# Mutating a minibinder against thiamin-phosphate pyrophosphorylase

The target is thiamin-phosphate pyrophosphorylase from Burkholderiaceae.

Target sequence: MRLPKRYLITPDPSDADPPALFLEQLKRTLDSGIELVQLRSKKLNAIHYMRLAEKAMDLCQQHHALLLLNAHAPRSARHNVDGLHLDSQSLMACDERPLPTTKLVAASCHTMAELEKAQSIGADFVTLSPVLRTASHPDVEPLGWDGFLALASRATLPVYALGGLPADALPHAERHGAYGIAGIRCFWKS

Starting binder: SDDDDDNAPLLAAFLAMTPAEKYREVRVQTRDVIDDLEDVMQARRDAGRPPTPAMRRLHRDLLRFRANVERKGYATRADYRRVKRLTRRFVRLA

Folding the sequences together gives this model.
Amino acid sequence: MRLPKRYLITPDPSDADPPALFLEQLKRTLDSGIELVQLRSKKLNAIHYMRLAEKAMDLCQQHHALLLLNAHAPRSARHNVDGLHLDSQSLMACDERPLPTTKLVAASCHTMAELEKAQSIGADFVTLSPVLRTASHPDVEPLGWDGFLALASRATLPVYALGGLPADALPHAERHGAYGIAGIRCFWKS
Amino acid sequence: SDDDDDNAPLLAAFLAMTPAEKYREVRVQTRDVIDDLEDVMQARRDAGRPPTPAMRRLHRDLLRFRANVERKGYATRADYRRVKRLTRRFVRLA
């Protein structure tokens, strides 16, 4: 499979006011050329998540983009999208790959142990974060590009660099062992 | 009309499966929507509200469908369409 080099993680849909603004902004972001998307919500109830996922999938299909759902997604939502992105807690709780190999499985990694776990369950790719200090987690010590390279060089699957990156970071990330870059605000067209 | 509501790529993928894969696919999708509906019903009870009549009807229909598929031991195109329709009913609950 050829994976896109840029991986959008959406802002939380429950933060959009009015709620319809989220899909307008997702469409603008897809219009800008994003082809790999995680719909990420921590707050939507199951029915609202399913409704939003249906609309997000329609937009992604129209733009030839892949859609993954985050771990908060209801189980039944997984069958109509391209894959699932496991957060660290869900990753470490997995005993086996949660979807068939015809779907994508991605995982959030921050440590060698999590990288090894993602590989052992047969994930298709991972994010490795935070590379740089982020405003959302100012107290977390970042990996830095040297720390990122050290971990990514040991990975056997594609690694997306995540955390504090500008949209033009891809060449630099590739020089440090990344397959691609992931981000929220650097890609999102509000 | 009803045929126009099918997701053609998802149906094509189902039809390309082996019989054992088709059975597992329908069983897994049915289990998943039952579990999600039961979580929604329980969340209502936790908030002091009973499940709605629509939730209870859908739950009964899902359990009956699961039992029917389990009894025959295989899954057809019609079964795949049925679980998709039942899942759409879940999505449209108020």

All structures and binding effects described here are computed, not measured.

## Round 1

How does F90S, in the binder's fourth helix, compare with the starting design, our first reference?

Prediction: It is severely damaging. Phe90 packs against target Ile47 and Met50, whereas the serine variant has no reliable binding pose. A small polar side chain probably cannot cover this hydrophobic patch.

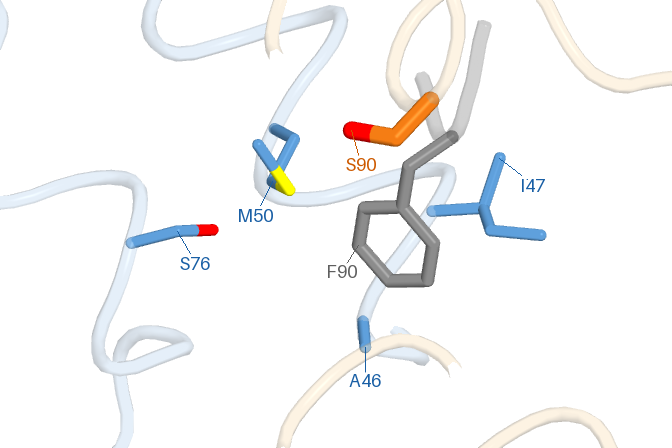
F90S near target Ile47 and Met50, with the old side chain gray, the new one orange and target residues blue. These views use one predicted model apiece and draw its polar contacts as dashes; a bond that most other predictions lack is treated as absent in the text.

## Round 2

What happens with Q29T and D36L, both in the second helix?

Prediction: The pair ranks far lower, and the model cannot place the binder with confidence. In the reference, Gln29 touches target His79, while Asp36 hydrogen-bonds to target Ser76 and the Arg75 backbone and forms a salt bridge with Arg75. Leucine cannot supply these polar interactions, though Thr29 may also contribute.

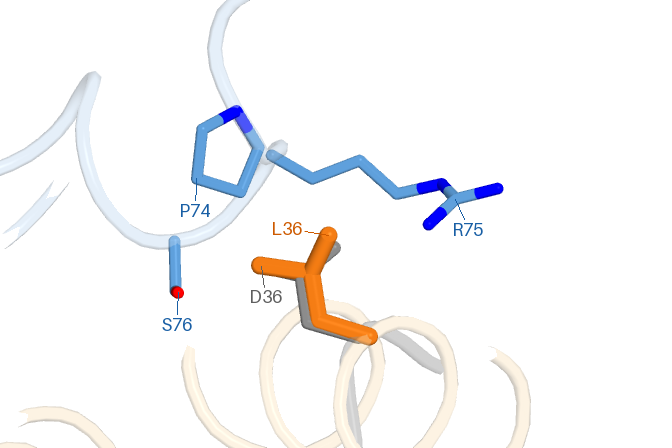
D36L overlaid on the earlier pose, beside target Pro74, Arg75 and Ser76.

## Round 3

What is the effect of D32V with K84N?

Prediction: Together they greatly destabilize the complex, leaving its arrangement uncertain. Binder Asp32 and Lys84 hydrogen-bond to target His79 and Asn80, respectively. Valine has no polar group and asparagine has less reach than lysine, so either could be responsible.

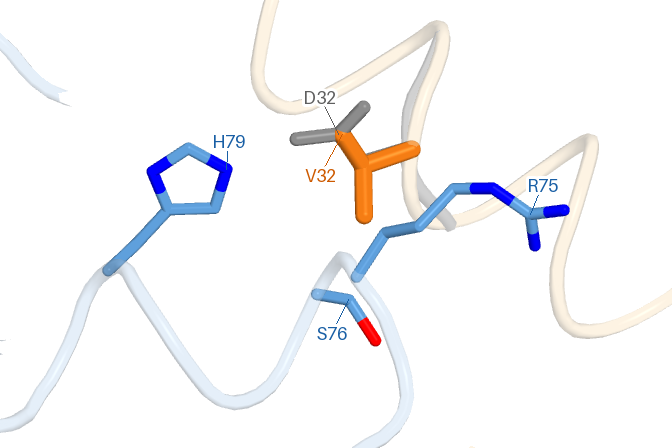
D32V overlaid on the earlier pose, beside target Arg75, Ser76 and His79.

## Round 4

How does F90L fare?

Prediction: It is advantageous and becomes the reference. Like phenylalanine, Leu90 rests against target Ile47 and Met50. Binder Val33 and Asp36 gain packing and Lys84 bonds to the target's His79 backbone, while Asp35 loosens from target Arg75. A smaller, still hydrophobic side chain may let the helices settle more comfortably.

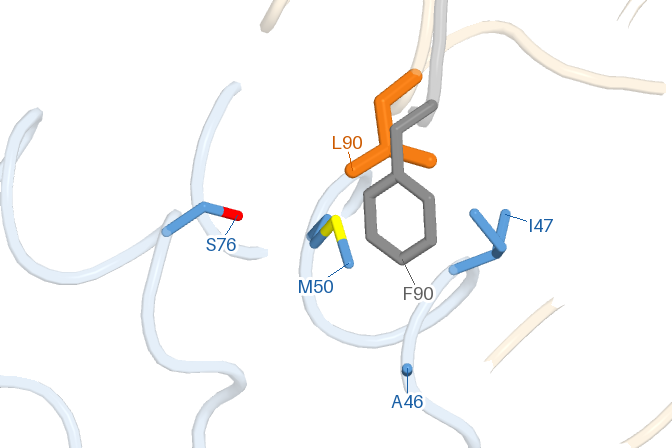
F90L beside target Ala46, Ile47, Met50 and Ser76.

## Round 5

What do Q29W and D32N do together?

Prediction: They are tolerated, with about the same rank, so the reference stays. Trp29 extends its packing from target His79 to Asn80, and Asn32 preserves the hydrogen bond to His79, suggesting that this bond needs no charge. Binder Glu25 also bonds to His79, but losses at binder Asp36 and Lys84 may offset the gains.

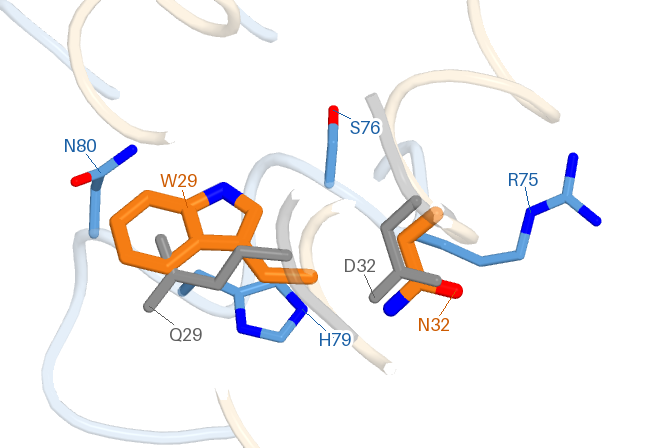
D32N and Q29W near target Arg75, Ser76, His79 and Asn80.

## Round 6

Where does the combination of D32S and D39Y rank?

Prediction: It falls below the reference. Ser32 still hydrogen-bonds to target His79 but no longer packs against it. Tyr39 gives up aspartate's salt bridge to target Arg75 and finds no lasting partner, and binder Asp36 loses its bridge too. Weaker charge pairing is plausible, but neither mutation is tested alone.

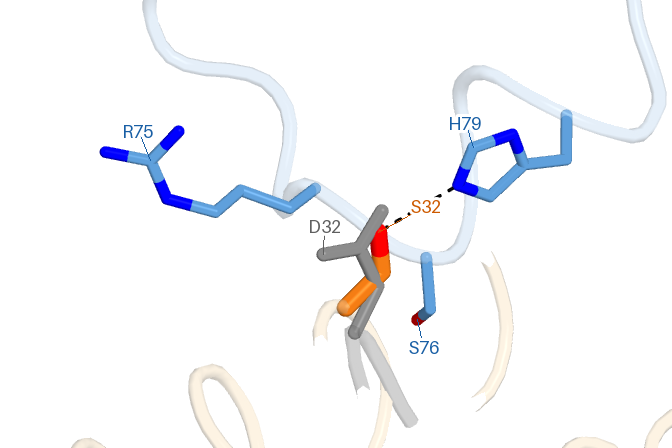
D32S beside target Arg75, Ser76 and His79.

## Round 7

What follows from D35G and K84M?

Prediction: Predicted affinity is lower. Asp35 only grazes target Arg75, and Gly35 gains a backbone hydrogen bond to it. Met84, however, loses lysine's bonds to target His79 and Asn80. That loss could explain the drop, as could glycine's tendency to loosen a helix.

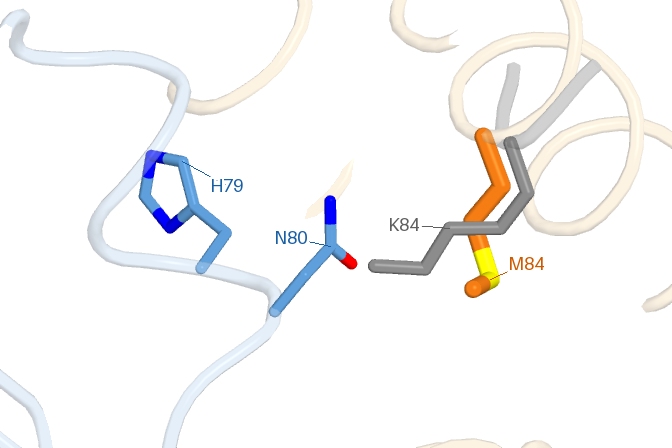
K84M near target His79 and Asn80.

## Round 8

How does the complex respond to Q29R and V91M?

Prediction: The pair stabilizes it and is carried forward in the new reference. Arg29 keeps glutamine's packing on target His79 and adds a hydrogen bond to Asn80. Met91 retains valine's contacts with target Met50 and Arg51 and reaches Glu54, which also gains a salt bridge from binder Arg88. Longer reach may help at both sites, despite some contacts lost elsewhere.

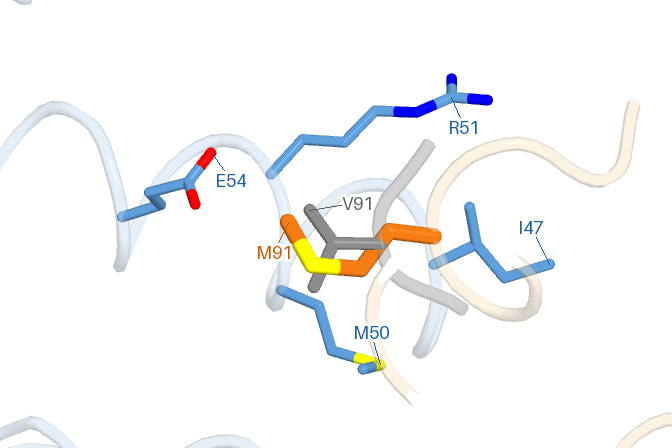
V91M among target Ile47, Met50, Arg51 and Glu54.

## Round 9

What about D36N on its own?

Prediction: It is highly damaging, and no dependable pose emerges. Asp36 hydrogen-bonds to the target's backbone at Arg75 and Ser76. Asparagine is similar in size, but it is neutral and replaces one acceptor oxygen with a donor group. The site appears to need a carboxylate.

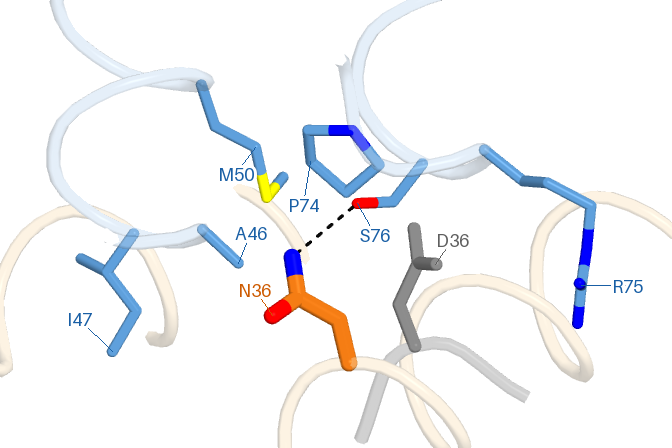
D36N near target Pro74, Arg75 and Ser76.

## Round 10

How does R29A compare with the reference?

Prediction: It ranks lower. Ala29 still touches target His79 but cannot make arginine's hydrogen bond to Asn80. Binder Lys84 bonds to Asn80 instead, apparently without making up the difference. This supports a contribution from Arg29 itself.

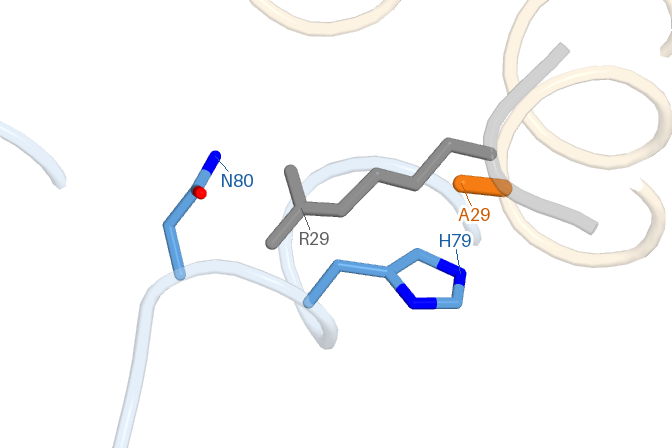
R29A beside target His79 and Asn80.

## Round 11

What comes of V28L, in the second helix?

Prediction: The rank is essentially unchanged, and the reference keeps Val28. Both side chains merely brush target His79, so the extra carbon seems to find little use at this edge of the interface.

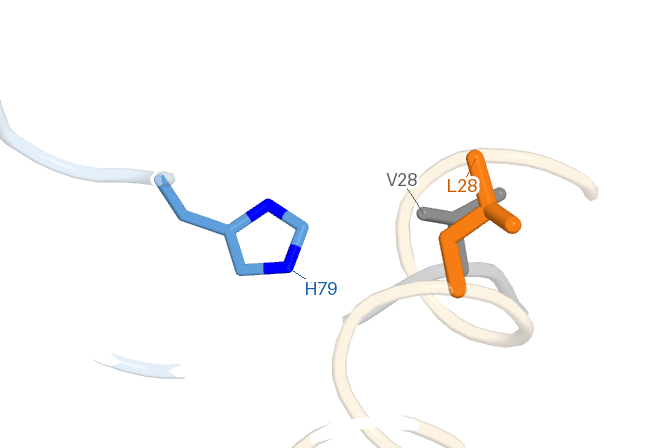
V28L near target His79.

## Round 12

How do P9E in the first helix and L93I in the terminal loop fare?

Prediction: They destabilize the complex. Glu9 loses proline's faint contact with target Gln61. Ile93 keeps the backbone hydrogen bond to target Arg51 and adds packing on Ile47. These contacts do not readily explain the decline.

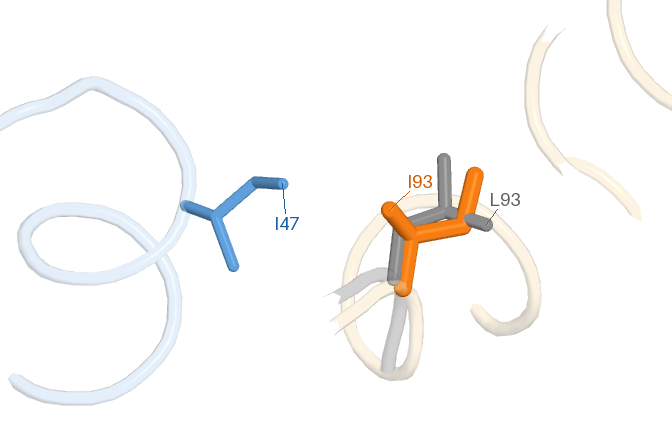
L93I beside target Ile47.

## Round 13

What results from pairing D35F with E38R?

Prediction: Predicted affinity is higher, making this the reference. Phe35 packs against target Arg75, which aspartate scarcely reaches, and aromatic rings often suit arginine's flat, charged end. Binder position 38 has no steady target contact before or after. The gain comes even though binder Asp39 loses its salt bridge and binder Arg31 approaches the like-charged Arg75.

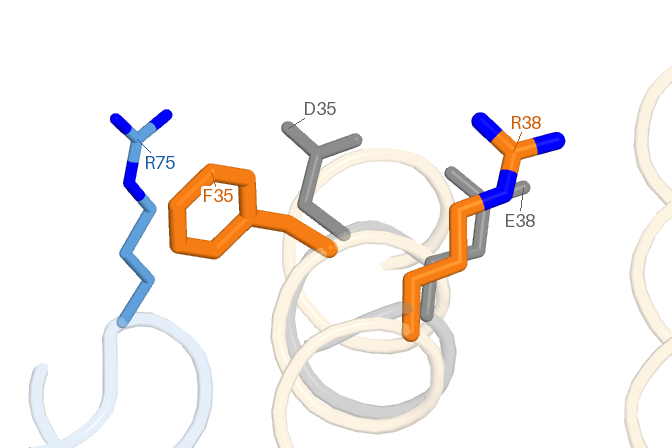
D35F and E38R with target Arg75.

## Round 14

What does D36E do?

Prediction: It ranks far below the reference. Glu36 keeps contact with target Pro74 and the bond to the Arg75 backbone, but loses aspartate's bonds to Ser76. Farther away, binder Met91 and Leu93 lose contacts with target Glu54 and Arg51. The charge is unchanged, so the extra length probably shifts the binder out of register.

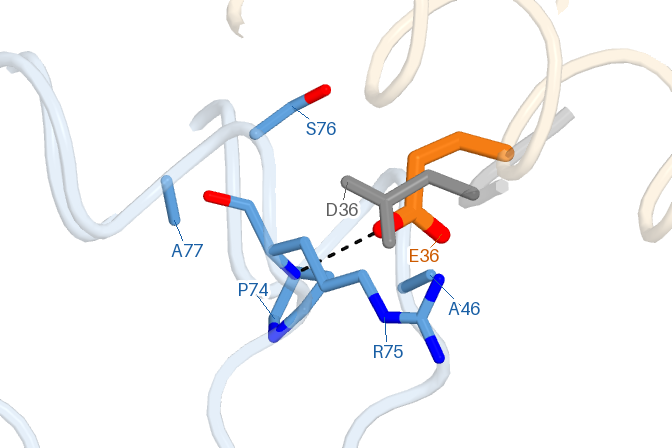
D36E beside target Pro74, Arg75 and Ser76.

## Round 15

What is the outcome of D5N, in the binder's opening loop, with F35G?

Prediction: The combination is damaging. Neither residue at position 5 holds a target contact. Gly35 trades the ring's packing on target Arg75 for a backbone hydrogen bond, and binder Asp36 and Asp39 regain salt bridges to Arg75. Ring packing may be worth more than those bridges, although glycine could also weaken the helix.

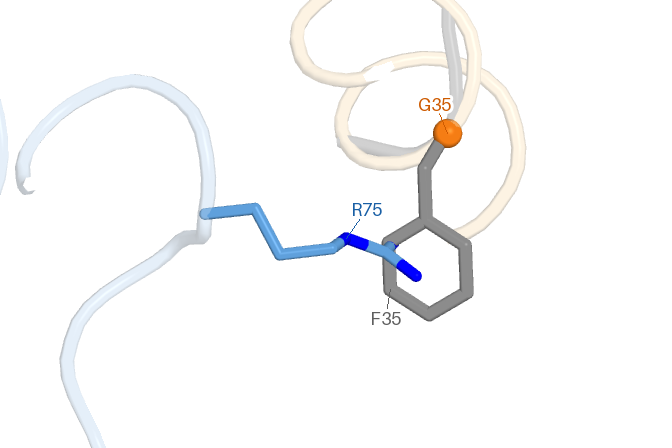
F35G beside target Arg75.

## What the target wants from a binder

The best design comes from round 13 and carries Q29R, D35F, E38R, F90L and V91M. It ranks far above the start, with a confidently modelled interface.

Final binder: SDDDDDNAPLLAAFLAMTPAEKYREVRVRTRDVIFDLRDVMQARRDAGRPPTPAMRRLHRDLLRFRANVERKGYATRADYRRVKRLTRRLMRLA

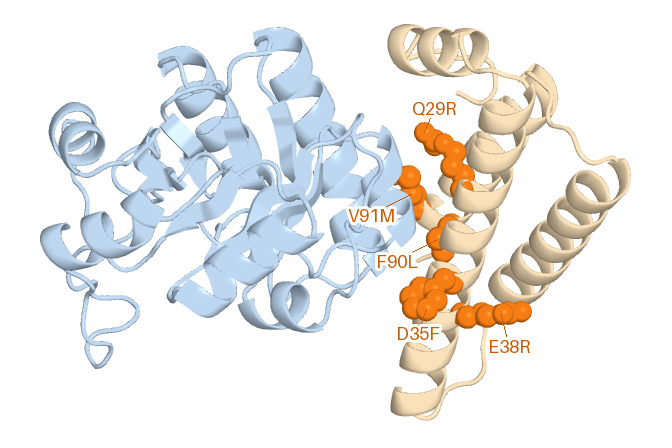
The final complex, with the target pale blue, the binder pale orange and side chains that differ from the start as orange spheres.

Along the binder's second helix, the predictions favor aspartate at 36, bonding to target Arg75 and Ser76. Both its charge and its length appear to matter. They also favor a hydrogen-bonding side chain at 32 for target His79, arginine at 29 to reach Asn80, and probably an aromatic ring at 35 against Arg75.

On the fourth helix, they favor hydrophobic side chains: leucine at 90 against target Met50 and, on evidence from a paired mutation, methionine at 91 spanning Met50, Arg51 and Glu54.

The predictions argue against replacing binder Asp36, even conservatively, and against serine at 90 or alanine at 29. Glycine at 35 and replacements for Lys84 also look unfavorable, though these are tested only alongside other mutations.